User: The target is a 4Fe-4S ferredoxin-type domain-containing protein from Oxalicibacterium.

Target sequence: MNTLQYLENIRRAAMKTHRETYRGWPLQVTARLCSENKDCEDCHYCPLIVVTEQQSIGFRELEVCCDRGYCSVDECVNAGIALAHQFIDCRV

Starting nanobody, numbered sequentially: EVQLVESGGGQVETGGSLRLSCQASGSTFSEYLLAWFRQRPGKEREFVATISSSGSKTTYGSSVKGRFTISRDNAKSTVYLQMNSLKPEDTAVYYCYAQYGIFDSWGQGTQVTVSS

Structure prediction before any mutation:
């Protein structure tokens, strides 16, 4: 296995983090294995969603909740992004 | 931070058994969710099994359910994968994975080869 293929294989199978700024709010979505309280037979990826809210002094990180698991890392991250956007849209 | 080292891989015939071990070091083992992933030739790394920090809940990928068993021994800081009824399709590099909050760690992998 050459180095490029090795890195691509790790990226495709490994947990994924997405970062962007949406309507002035930094956000981060990280795919994780679901907590032990989730009933997810084949859908064991859960998004960890954090948005950053600007305060009058400093910033506050807020976790956006997601109650379902996803069957792939990509689906998990994409769903987390959508939830983060919806969360921010309700607050701007 | 936790460091993970897998062992127990090797070559085995179809229908055989292997037990993989993953030794953890560097932090409190009992607090981690532990898992095994594998990467088959030409395929993406895929979920195999996970065990909760308490050890009370285990979950398996559909292709290994009923044949593989994940377990943990907190006194030895070790997670195991018992692999029974092995098939050529189980040939892969197997990776140990540990998760605690926002932190995770991967082992370097151990090769399992199942011959017909």
């Amino acid at each position: 296995m050459n180095t490029l293929q090795y890195l691509e294989n790790i990226r495709r199978a490994a947990m994924k983090t997405h970062r962007e700024t949406y309507r002035g709010w930094p956000l981060q979505v990280t795919a994780r294995l679901c907590s032990e309280n989730k009933d997810c037979e084949d859908c064991h990826y859960c998004p960890l969603i954090v948005v950053t809210e600007q305060q009058s002094i400093g910033f506050r990180e807020l976790e956006v909740c997601c109650d379902r698991g996803y069957c792939s890392v990509d689906e998990c991250v994409n769903a987390g992004i959508a939830l983060a956007h919806q969360f921010i849209d309700c607050r701007v | 931070e936790v460091q993970l080292v897998e062992s127990g891989g090797g070559q085995v015939e179809t229908g055989g058994s292997l037990r993989l071990s993953c030794q953890a070091s560097g932090s409190t083992f009992s607090e981690y969710l532990l898992a095994w992933f594998r990467q088959r030739p030409g395929k993406e790394r895929e979920f195999v099994a996970t065990i909760s920090s308490s050890g009370s809940k285990t979950t398996y990928g559909s292709s290994v359910k009923g044949r593989f068993t994940i377990s943990r021994d907190n006194a030895k800081s070790t997670v195991y994968l018992q692999m029974n009824s092995l098939k050529p399709e189980d040939t892969a590099v197997y990776y140990c994975y540990a998760q605690y909050g926002i932190f995770d760690s991967w082992g370097q992998g151990t090769q399992v080869t199942v011959s017909s």

Advisor: All structures and outcomes here are computed predictions, with no binding measurements behind them.

User: What does Thr59→His/Gln99→Asn do to the binder?

Advisor: It is predicted to weaken binding greatly. Binder Gln99 lies against target Arg32 and hydrogen-bonds to the backbone of target Leu33, while Thr59 grazes target Glu41. The variant has no reliable pose. The shorter Asn may miss that backbone, but either change could be responsible.

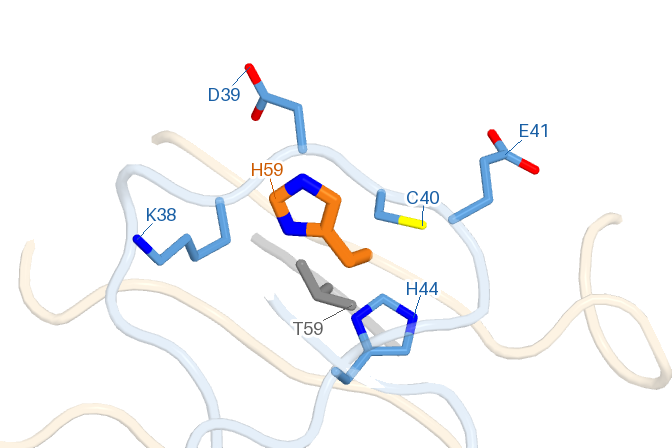
Thr59→His near target Glu41 and His44, with the old side chain gray, the new one orange and target residues blue. Throughout, dashed lines are the polar contacts of just the one model drawn; the discussion ignores those that don't recur across predictions.

User: And Ser54→Ile/Lys57→Arg?

Advisor: Predicted binding is about the same, so the starting design remains the reference. Binder position 54 makes no lasting contact either way. Arg57 loses lysine's hydrogen bond to the target Glu36 backbone, while binder Thr59 gains one to target Asn37, possibly compensating.

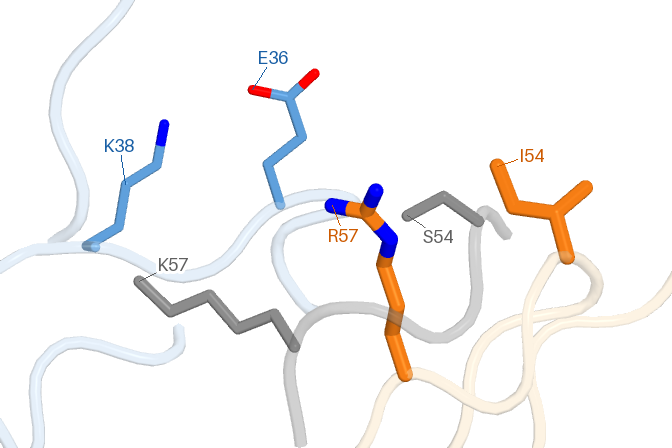
Ser54→Ile/Lys57→Arg with target Glu36 and Lys38.

User: What about Lys57→Glu/Phe103→Ala?

Advisor: It comes out level in the prediction and is not kept. Glu57 only brushes target Glu36 and Asn37. Ala103 retains the backbone hydrogen bond to target Arg32, which needs no aromatic ring.

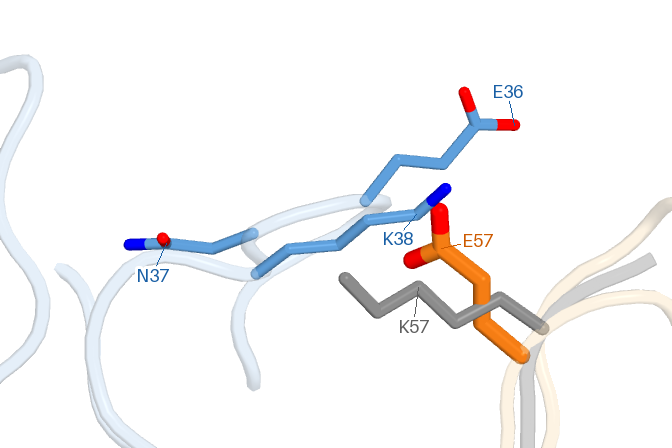
Lys57→Glu with target Glu36, Asn37 and Lys38.

User: How does Tyr97→Ile/Phe103→Tyr fare?

Advisor: This pair is expected to hurt. Tyr97 rests against target Met15 and Leu33, and the variant cannot be placed confidently. The smaller, branched Ile may cover that hydrophobic patch poorly, though its effect is not isolated.

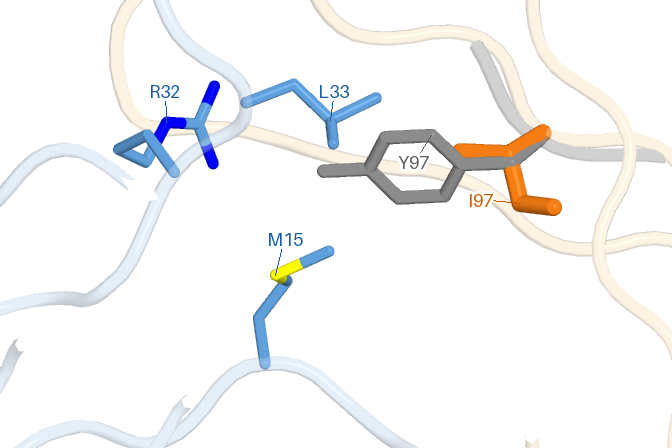
Tyr97→Ile laid onto the reference pose, with target Met15, Arg32 and Leu33.

User: And Leu33→Asn/Gly101→Arg?

Advisor: The variant is predicted to bind more weakly. In the reference, binder Leu33 meets the target's own Leu33, and the Gly101 backbone hydrogen-bonds to target Arg32. No dependable pose emerges, perhaps because Asn is too polar or Arg restricts the loop.

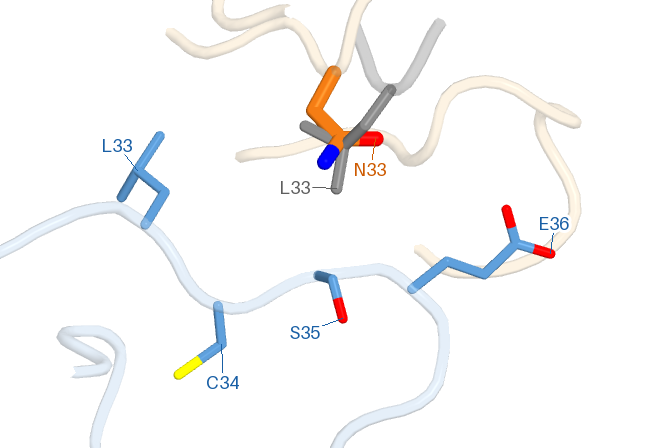
Binder Leu33→Asn with target Leu33, Cys34, Ser35 and Glu36.

User: What happens with Leu33→Ile/Tyr97→Leu?

Advisor: Little difference is predicted, and the reference stays. Ile33 preserves the hydrophobic contact with target Leu33. Leu97 just skims that residue and loses target Met15, so the tyrosine ring appears replaceable here.

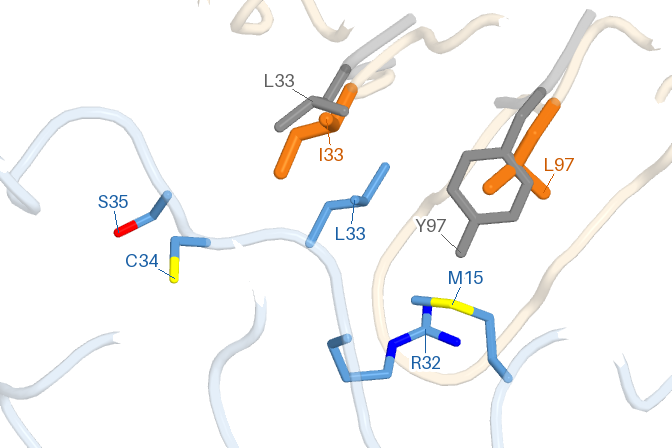
Leu33→Ile/Tyr97→Leu with target Met15, Arg32 and Leu33.

User: Ser54→Thr/Phe103→Ile?

Advisor: This step is expected neither to help nor to hurt, and is set aside. Thr54 finds no steady partner, and Ile103 keeps only a faint touch on target Arg32, suggesting the backbone bond there is dispensable.

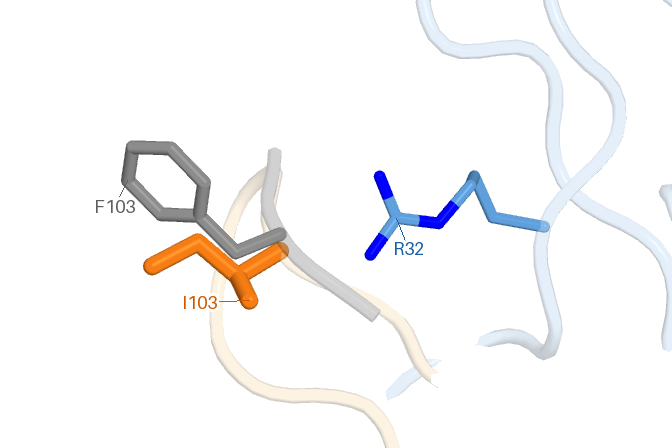
Phe103→Ile with target Arg32.

User: How about Ser54→Asp/Phe103→Asn?

Advisor: The prediction is essentially unchanged, as is the reference. Neither new residue holds a target contact, so losing the bond from binder position 103 to target Arg32 again seems to cost little.

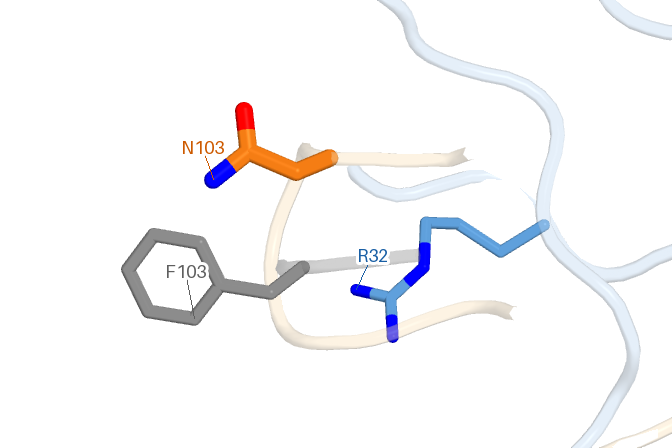
Phe103→Asn with target Arg32.

User: What does Ala35→Ser/Tyr97→Ile do?

Advisor: It comes out far behind in the prediction. Ala35 sits at the edge of target Leu33, which binder Tyr97 also covers, and the variant has no trustworthy pose. Both Ile97 variants fall behind whereas the Leu97 variant holds level, hinting that branching near the backbone fits poorly, although each carries another change.

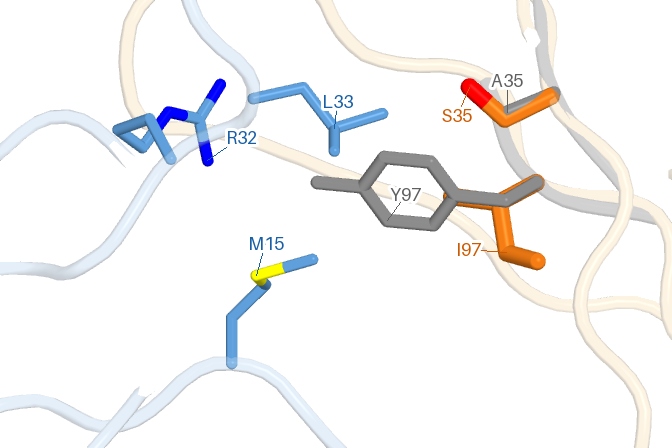
Ala35→Ser/Tyr97→Ile laid onto the reference pose, with target Met15, Arg32 and Leu33.

User: And Gln99→Glu/Ile102→Phe?

Advisor: This pair is predicted to strengthen binding and becomes the reference. Both sit in the binder's CDR3 loop. Glu99 keeps the hydrogen bond to the target Leu33 backbone, and its negative charge adds a salt bridge to target Arg32. Where Ile102 leans on target Leu48, the larger Phe also reaches Gln28, Thr30 and Val50 on the target's strands.

The pose shifts, adding hydrogen bonds from binder Thr59 and Tyr97 to target Asn37 and Arg32, respectively, while binder Phe37 leaves target Met15. Neither change can take sole credit.

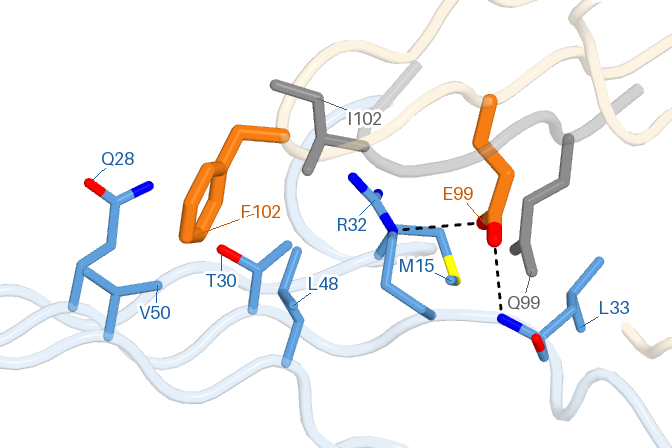
Gln99→Glu/Ile102→Phe with target Gln28, Thr30, Arg32, Leu33, Leu48 and Val50.

User: What about Leu33→Thr/Asp104→Lys?

Advisor: It is predicted to bind much more weakly than the new reference. The changes remove Asp104's salt bridge to target Arg32 and shrink the side chain facing target Leu33. Without a credible pose, the contacts cannot say which matters.

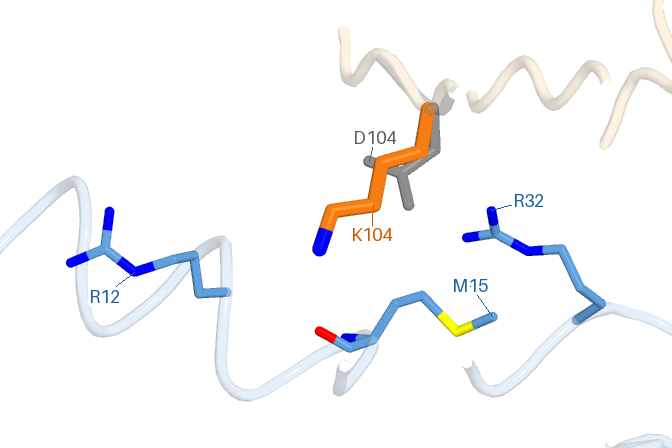
Asp104→Lys laid onto the reference pose, with target Arg12, Met15 and Arg32.

User: Gly101→Asp/Phe103→Leu?

Advisor: These are expected to hurt badly. Gly101 bonds through its backbone to target Arg32, which Phe103 now hardly contacts, and the variant's placement is uncertain. Since position 103 tolerates several substitutions and both Gly101 replacements accompany losses, the loop may need glycine's flexibility.

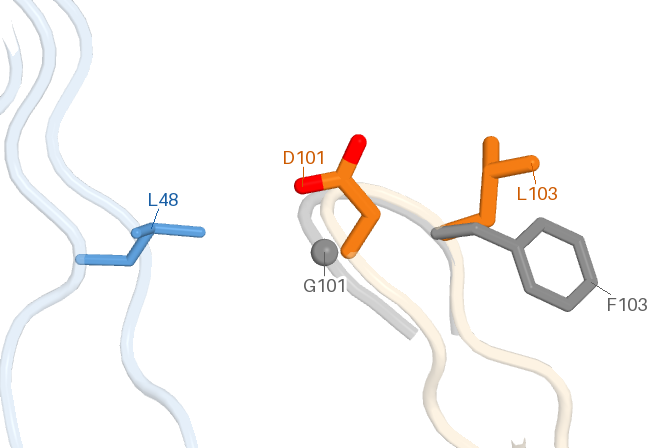
Gly101→Asp/Phe103→Leu laid onto the reference pose, with target Leu48.

User: How does Leu33→Tyr/Ala35→Tyr/Asp104→His fare?

Advisor: The prediction puts it far behind, without a settled pose. Two bulky rings may crowd target Leu33, and His104 lacks the negative charge that pairs with target Arg32.

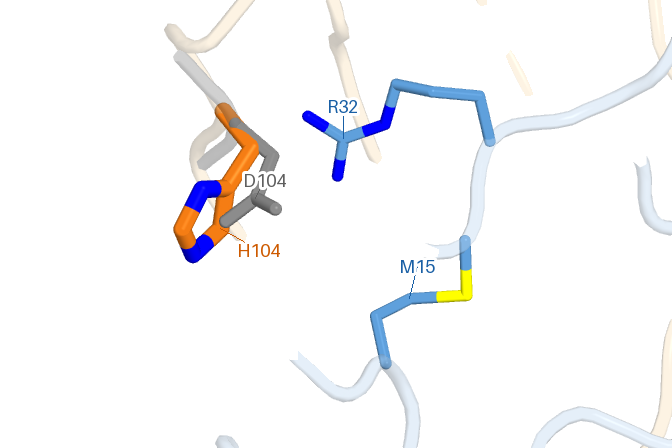
Asp104→His laid onto the reference pose, with target Met15 and Arg32.

User: And Leu34→Met/Tyr100→Arg/Asp104→Lys?

Advisor: This variant is predicted to bind more tightly and becomes the reference. Binder positions 34 and 100 have no stable target contact before or after. Lys104 gives up the salt bridge to target Arg32, but its long chain lies along target Met15 and Thr30, hydrogen-bonding to Thr30 and the Ala31 backbone. Binder Phe102 also gains target Thr17 and Val29, while binder Thr59 and Tyr97 lose their added hydrogen bonds.

The earlier loss with Lys104 may therefore reflect binder Thr33, although Met34 or Arg100 could be what makes the difference here.

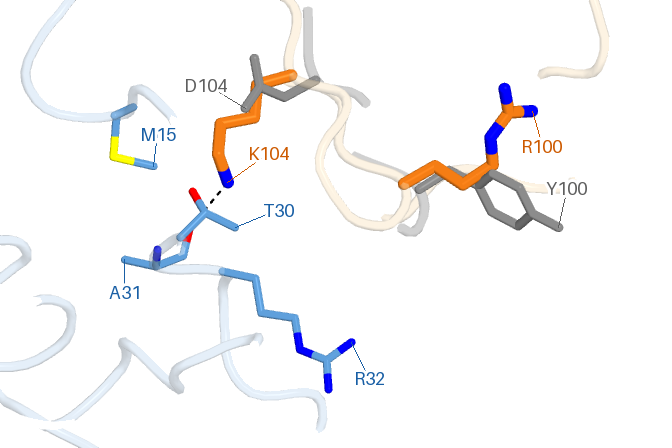
Tyr100→Arg/Asp104→Lys with target Met15, Thr30, Ala31 and Arg32.

User: What happens with Leu33→Tyr/Thr59→Ser/Tyr97→Asp?

Advisor: Binding is predicted to weaken sharply. In the reference, binder Leu33 and Tyr97 cover target Leu33, and Thr59 rests on target Glu36. No convincing pose remains, plausibly because Asp brings charge to a hydrophobic patch and Tyr33 crowds it.

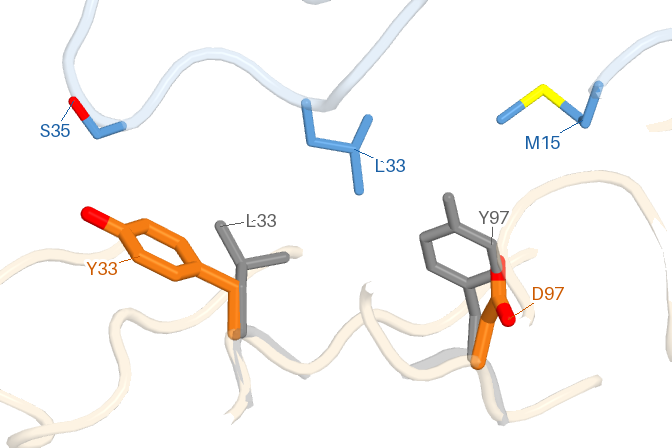
Leu33→Tyr/Tyr97→Asp laid onto the reference pose, with target Met15, Leu33 and Ser35.

User: And Leu33→His/Thr59→Phe/Tyr97→Glu?

Advisor: It comes out far behind in the prediction, in a different pose. His33 moves to target Arg91 and Val92, and Phe59 to target Val64, Leu83, Gln86 and Phe87. Glu97 forms salt bridges with target Arg60 and Arg91 but lies near the like-charged Glu53. These contacts apparently do not replace the hold on target Met15 and Leu33.

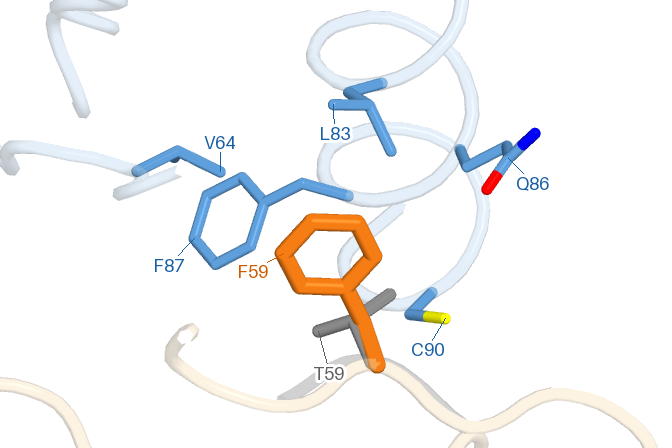
Thr59→Phe with the reference binder laid onto the new pose, beside target Val64, Leu83, Gln86 and Phe87.

User: Which design is best overall, and what does this target want?

Advisor: The best carries Leu34→Met/Gln99→Glu/Tyr100→Arg/Ile102→Phe/Asp104→Lys. It comes out far ahead of the start in the prediction, with moderate confidence in its interface.

Final sequence: EVQLVESGGGQVETGGSLRLSCQASGSTFSEYLMAWFRQRPGKEREFVATISSSGSKTTYGSSVKGRFTISRDNAKSTVYLQMNSLKPEDTAVYYCYAERGFFKSWGQGTQVTVSS

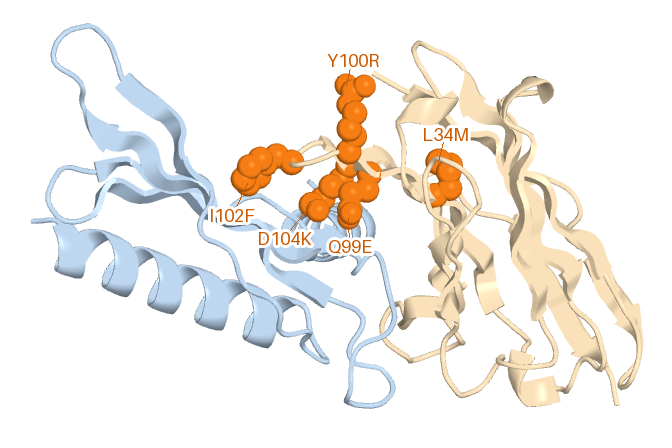
The final complex, with the target pale blue, the binder pale orange and side chains that differ from the start as orange spheres.

The predictions favor hydrophobic cover for target Leu33 and Met15: Leu or Ile at binder position 33, framework Phe37 and Phe47, and Tyr97, with Leu tolerated there. Along the target's strands, they favor binder Glu99 beside target Arg32, a broad aromatic ring at 102 and a long hydrogen-bond donor such as Lys at 104, each supported only in combination with other changes. Binder positions 54, 57 and 103 appear permissive.

They also favor keeping binder Gly101 and Ala35, and avoiding polar or aromatic residues at binder position 33 and Ile or acidic residues at 97, though these cautions likewise come from combined changes.